The starting design was a 79-residue minibinder that set its strands and loops against a RidA family protein from the Terrabacteria group.

Target sequence: MNVEPIHTADDDPRWQMPYTPALKVSGGATVYVSGVTAGPVYHSHPHLLEEFADVPSDPGEQAQRAFDNLERILIASGATLEDVVQLFRFIVDIDRNQDAINRVQAKRMSTRATSTTVEVTRLASAPGLWLELTAVAAVDENR

Starting binder sequence: GPRIVEVEISVDADGNAVASLVEPDEDASVEADVPIVEVTATNDDGERGSILLWPSPEAKEPFTTRVEVDDDGNASRVR

Predicted complex (target, then binder):
Amino acid sequence: MNVEPIHTADDDPRWQMPYTPALKVSGGATVYVSGVTAGPVYHSHPHLLEEFADVPSDPGEQAQRAFDNLERILIASGATLEDVVQLFRFIVDIDRNQDAINRVQAKRMSTRATSTTVEVTRLASAPGLWLELTAVAAVDENR
Amino acid sequence: GPRIVEVEISVDADGNAVASLVEPDEDASVEADVPIVEVTATNDDGERGSILLWPSPEAKEPFTTRVEVDDDGNASRVR
Repeated sequence: MNVEPIHTADDDPRWQMPYTPALKVSGGATVYVSGVTAGPVYHSHPHLLEEFADVPSDPGEQAQRAFDNLERILIASGATLEDVVQLFRFIVDIDRNQDAINRVQAKRMSTRATSTTVEVTRLASAPGLWLELTAVAAVDENR
Repeated sequence: GPRIVEVEISVDADGNAVASLVEPDEDASVEADVPIVEVTATNDDGERGSILLWPSPEAKEPFTTRVEVDDDGNASRVR
């Protein structure tokens, strides 16, 4: 398996972006991860609010739990957070919550993954959720 | 009024950022916490702003950058 970072310009060498513009993946297996939040991965449908009662109000703590859930799923597939090639971040109230989420992500992942971040009005599972993550990982076939 | 602070950033042999204020300022602080540098300052109106900076671990020489906290407390890197 090979993962090639793609850049279209040289930029100021004193700075880095917290993501790569593109990654070209050849070979291997692909892991698609459904959206995860600070809430439980397994929960009722239709949603029951009491199942989300333990979700913390702090965005940094929510980010830790969301990355913990993502990492747990990746490990079950033979991957790690370092194998993520595409990350989507859906954030409620981005001006309020993004910095805490960014501080957590900076310690959980390298800057290699491609990334898209958007603000959303709310997340589907419950009120009081600030972040949902979904990811695509690339691994060698024997993991 | 807005507050502008100047921060010196260097990268050590392990690729970790080290950062400090160019001039001491009791209304500003800088913290390097790999891979990021956080700059916080309070403008002349008492509005506090913070920004996360992403220095390259491959930066070869110390460098400076300027951070502005504007009248609304919004922080940005400026020239």

The binder covered a loop and a helix of the target. Its I9, L53, P55, F63, T65 and R77 gathered around the loop's W15, while its W54 and S56 paired backbone to backbone with the target's Q16 and R14. At the helix, binder D33 and E38 formed salt bridges with K107 and R103, and P35, I36 and L52 added nonpolar contact. All structures and outcomes here were computed, and none was tested experimentally.

The first trial put I36V and P55A into the binder, and was expected to lower affinity sharply. I36 had rested against the target's R103, and P55 against W15, with a backbone hydrogen bond to Q16. Both side chains shrank, but the variant could not be placed reliably, leaving the cause open.

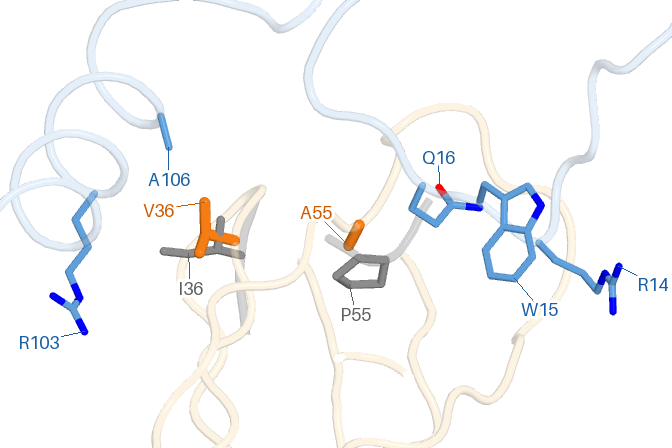
I36V and P55A near target W15, Q16 and R103, with old side chains gray, new ones orange and target residues blue. These views use one predicted model apiece and draw its polar contacts as dashes; the text counts only contacts that most of the models share.

With W54Y and P55L, the modelled complex was much less stable and had no dependable binding position. Binder W54 had spanned the target's Q16, P18, A106 and T111. A smaller ring and the loss of proline's rigidity could each have unsettled this loop.

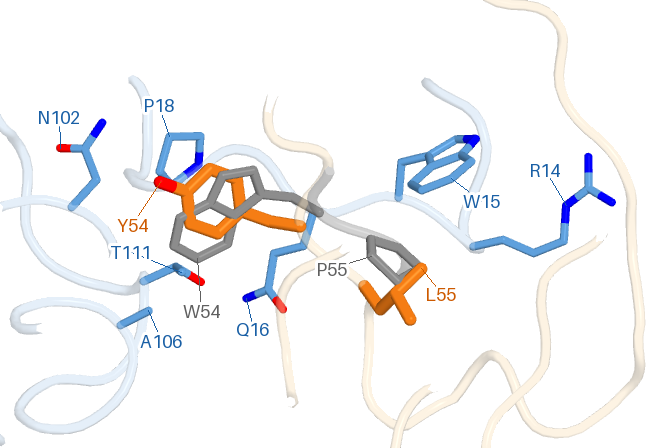
W54Y and P55L near target W15, Q16 and P18.

Our model suggested that R77Q had little effect on recognition of the target. Arginine had lain against the target's W15 and glutamine only grazed it, so that contact seemed dispensable. The starting binder remained the working design.

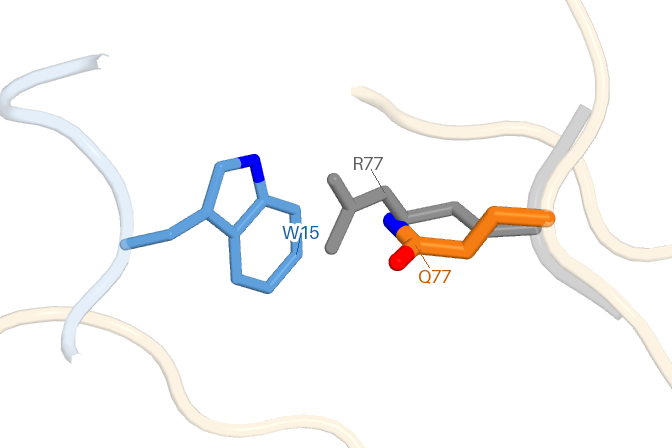
R77Q beside target W15.

For the A59F variant, predicted affinity rose. Alanine had hardly reached the target's P13 and R14, whereas phenylalanine settled against both, although binder S56 gave up some contact with R14. An aromatic face suits a proline ring and arginine's long side chain, which probably explained the gain. This became the working design.

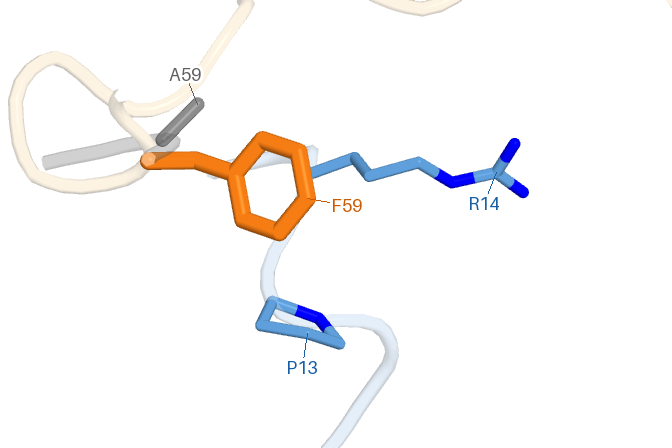
A59F beside target P13 and R14.

Next came P57K and R77H, which were expected to lower affinity. Lysine skimmed the target's Q16 as proline had, and histidine still lay against W15. The contacts did not explain the decline, and neither substitution was kept.

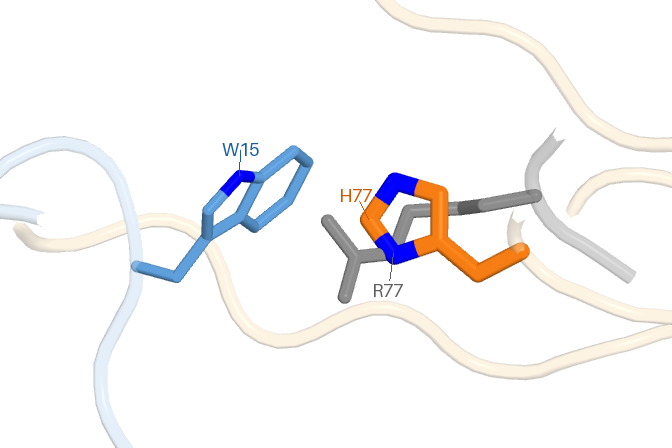
R77H beside target W15.

With F59S, the complex was predicted to be less stable. Serine only brushed the target's P13 and R14, supporting the idea that a large side chain was useful here. Farther off, binder W54 lost touch with A106 and T111, and V34 lost a backbone hydrogen bond to the target's K107.

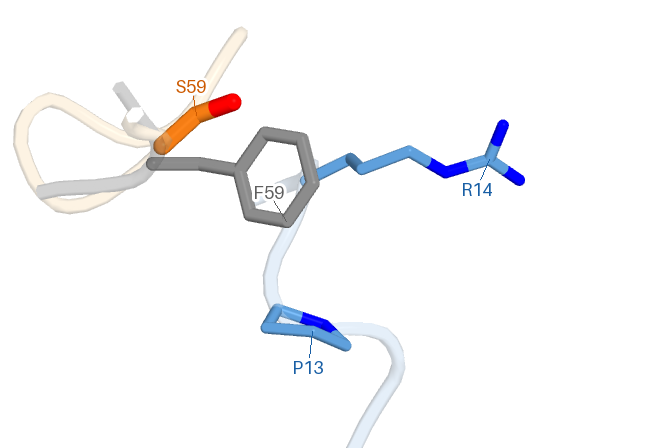
F59S beside target P13 and R14.

The model suggested that D33E with F59Q hindered recognition. Glutamate kept the salt bridge to the target's K107, while glutamine reached R14 but not P13. Binder V34 again lost its hydrogen bond. Losing the ring was a plausible cause, though D33E may have contributed.

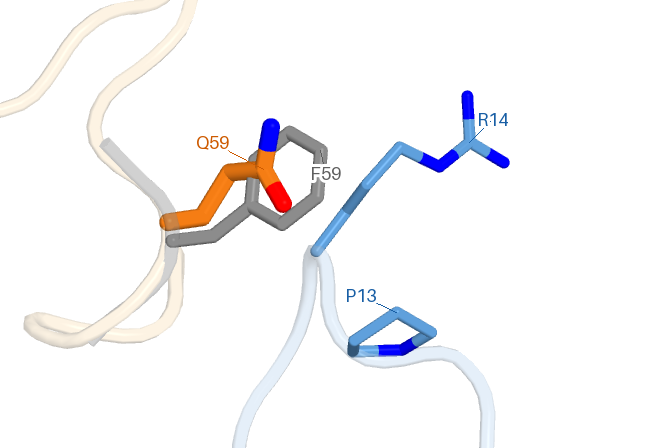
F59Q beside target P13 and R14.

For I36M with L53N, computed affinity fell steeply, and no trustworthy complex emerged. Binder I36 had met the target's R103, and L53 its W15. A polar asparagine may be a poor neighbour for that tryptophan, but its effect could not be separated from the methionine's.

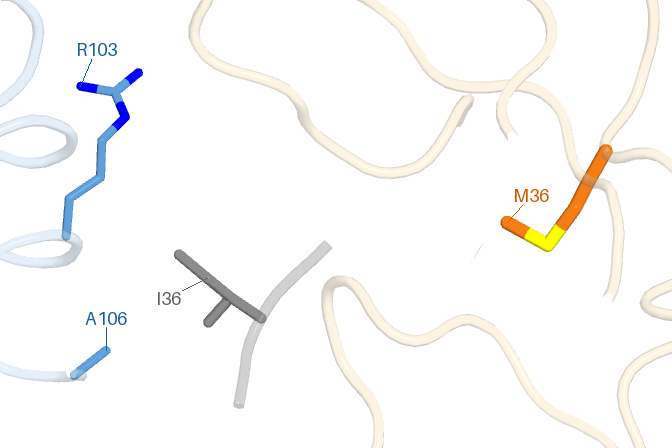
I36M near target R103 and A106, overlaid on the earlier design's pose.

Combining P55A and F59Y was expected to lower affinity greatly, again without a reliable placement. Binder P55 and F59 had both gripped the target's loop. Tyrosine preserved an aromatic ring, so suspicion fell on the proline, whose every replacement had come with a similar collapse, though always alongside another substitution.

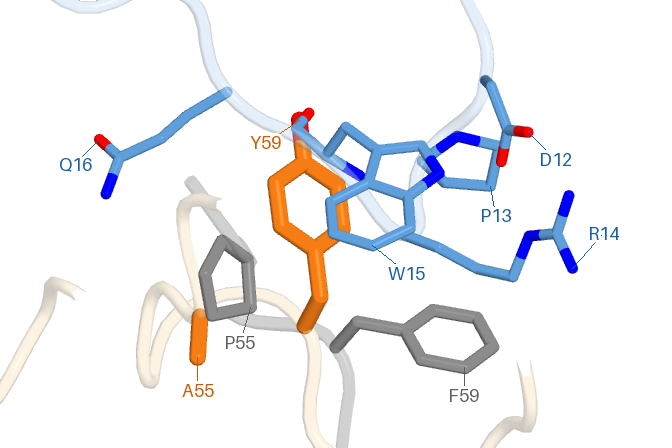
P55A and F59Y near target P13, R14 and W15, overlaid on the earlier design's pose.

With L53F, the modelled complex was less stable. Phenylalanine still met the target's W15, but binder R77 lost that contact, and W54 traded the target's A106 and T111 for N102. The larger ring may have crowded its neighbours.

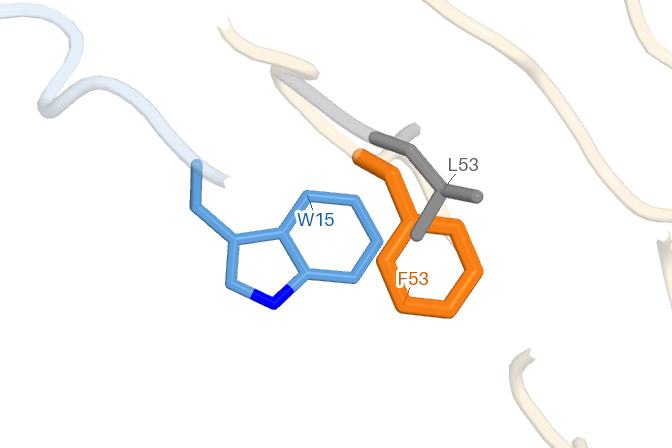
L53F beside target W15.

The model suggested that L52V with F59Y hindered recognition. In the working design, L52 lay across the target's D99, N102 and R103, but valine only grazed R103. Tyrosine kept the contacts with P13 and R14, making the shortened side chain at 52 the likelier cause.

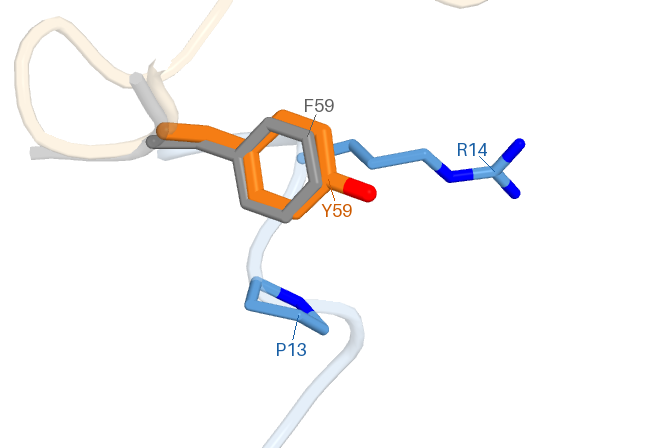
F59Y beside target P13 and R14.

For the W54H variant, predicted affinity fell sharply. Histidine kept the backbone pairing and the contacts with the target's Q16 and P18, but no longer reached A106 or T111. Binder V34 and P55 also lost their hydrogen bonds to K107 and Q16. Tryptophan's broad ring apparently helped seat the binder between loop and helix.

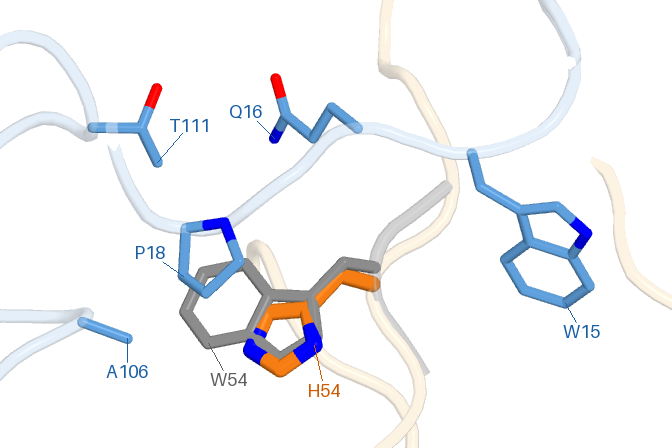
W54H among target Q16, P18, A106 and T111.

Together, E38F and L52N were expected to raise affinity. Phenylalanine exchanged a salt bridge with the target's R103 for close contact with D99 and R103, and asparagine replaced leucine's nonpolar contacts with hydrogen bonds to D99 and N102. Binder E31 and D33 now formed salt bridges with R103, while W54 let go of A106. The pair seemed to match this polar helix better, with an amide for its polar groups and a ring along its arginine. Neither could be credited alone, and both joined F59 in the working design.

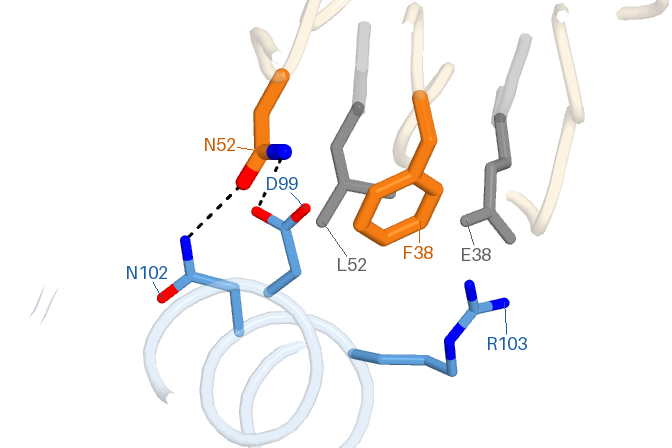
E38F and L52N against target D99, N102 and R103.

With F38D and F59A, the complex was predicted to be far less stable. Aspartate formed a salt bridge with the target's R103, but binder E31 and D33 lost theirs, and alanine scarcely reached the target's P13 and R14. The new charge pair evidently did not make up for these losses.

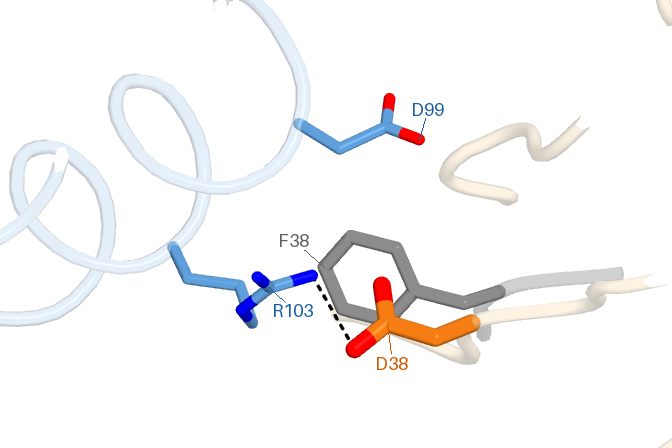
F38D beside target D99 and R103.

The model suggested that I36V with F63I strongly hindered recognition. Binder I36 had by now been resting against the target's N102 and A106, and valine only brushed A106. Binder D33 lost its hold on R103, and V34 its bond to K107. Isoleucine at 63 still met the target's R14 and W15, so the visible damage lay at the helix, though either substitution could have caused it.

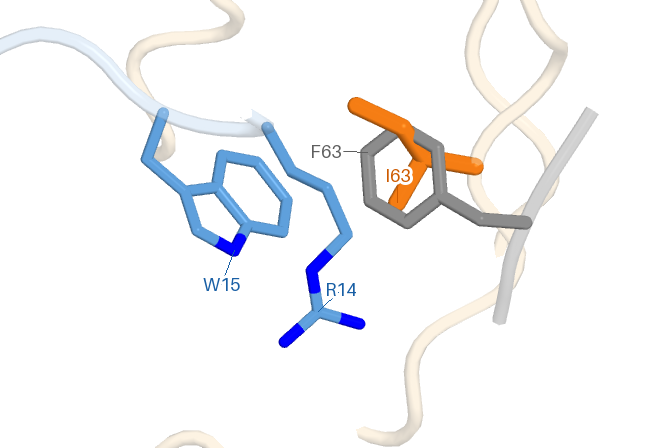
F63I beside target R14 and W15.

For S50N with N52Y, computed affinity dropped steeply. Position 50 stayed at the fringe of the target's D99. Tyrosine hydrogen-bonded to D99 and lay against it and N102, but the hydrogen bond to N102 was gone, as was binder F38's contact with D99. The bulky ring may have disturbed the fit, although the contacts only partly explained so large a drop.

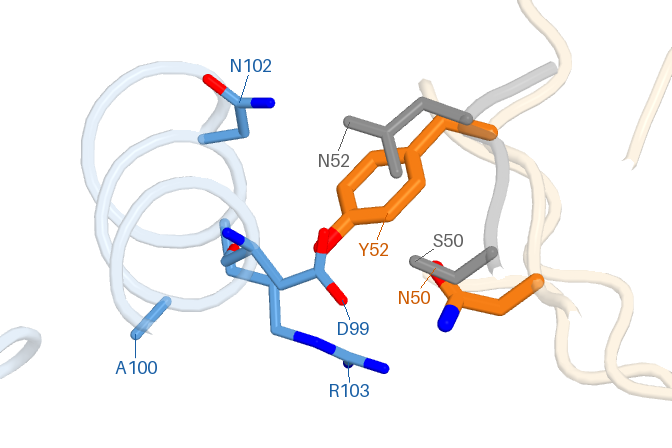
S50N and N52Y near target D99, N102 and R103.

W54Y with F59A was expected to lower affinity severely, and left the binder's position uncertain. The substitutions shrank the side chains that had covered the target's Q16, P18 and T111 and its P13 and R14. Shrinking either had already hurt in isolation, so both probably contributed.

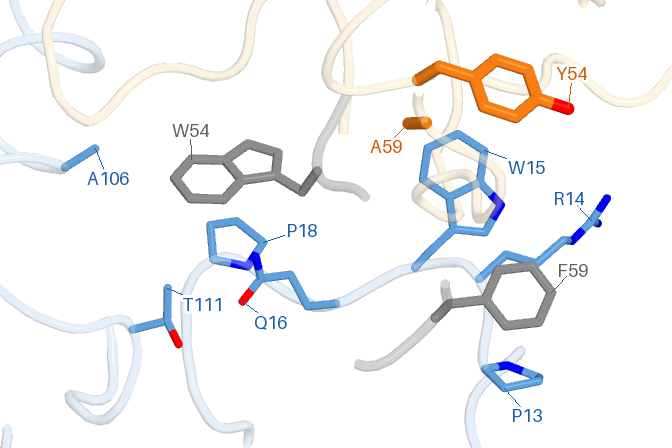
W54Y and F59A near target P13, R14, Q16 and P18, overlaid on the earlier design's pose.

With V34R and W54V, the modelled complex was much less stable, and no credible arrangement was found. Binder V34 had hydrogen-bonded through its backbone to the target's K107, so arginine might have brought like charges together. Removing the tryptophan from beside the target's Q16 and P18 could also have been enough.

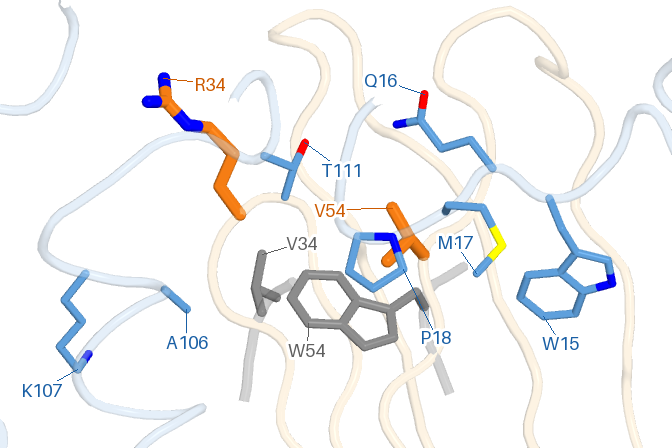
V34R and W54V near target Q16, P18 and K107.

The model suggested that F59D strongly hindered recognition. Aspartate made no lasting contact with the target, despite the positive charge of R14, where phenylalanine had covered both that residue and P13. This patch seemed to favor a broad surface over a short, oppositely charged side chain.

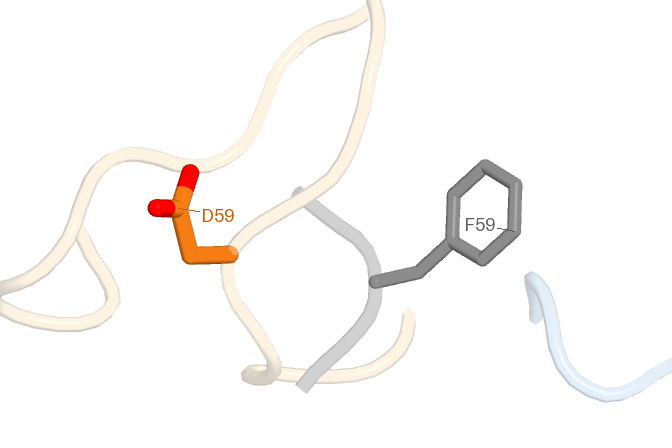
F59D, with the old binder overlaid on the new pose and no target residue close enough to draw.

The best design overall carried E38F, L52N and A59F. Its interface was modelled with confidence, and it was predicted to bind far better than the starting design.

Final binder sequence: GPRIVEVEISVDADGNAVASLVEPDEDASVEADVPIVFVTATNDDGERGSINLWPSPEFKEPFTTRVEVDDDGNASRVR

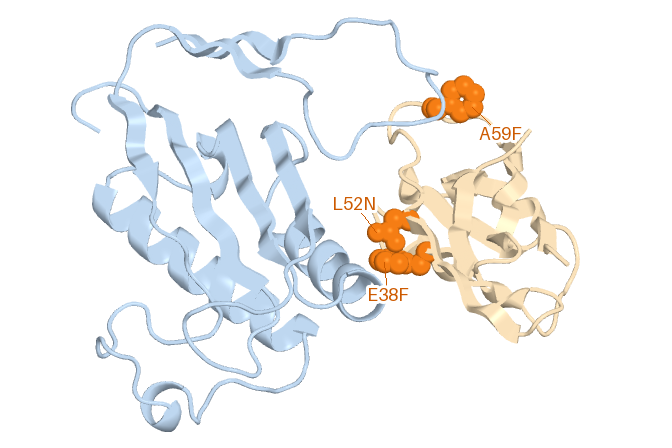
The final complex, with the target pale blue, the binder pale orange and the changed side chains as orange spheres.

At the target's loop, the predictions favored tryptophan at binder position 54, against Q16 and P18, and phenylalanine at 59, over P13 and R14. They also favored leucine at 53 beside W15, with the backbone hydrogen bonds of binder residues 54 to 56 intact. P55 and F63 looked worth keeping, although neither was changed alone, while position 77 tolerated glutamine.

At the target's helix, the predictions favored phenylalanine at binder position 38 together with asparagine at 52, facing D99, N102 and R103. Around them, acidic side chains at 31 and 33 met the target's R103 and K107, the backbone of V34 bonded to K107, and I36 lay against N102 and A106. The changes to avoid, on these predictions, were smaller side chains at 54, short polar or acidic ones at 59 and a bulkier ring at 53. With less certainty, the same went for shortening I36 or putting valine or tyrosine at 52.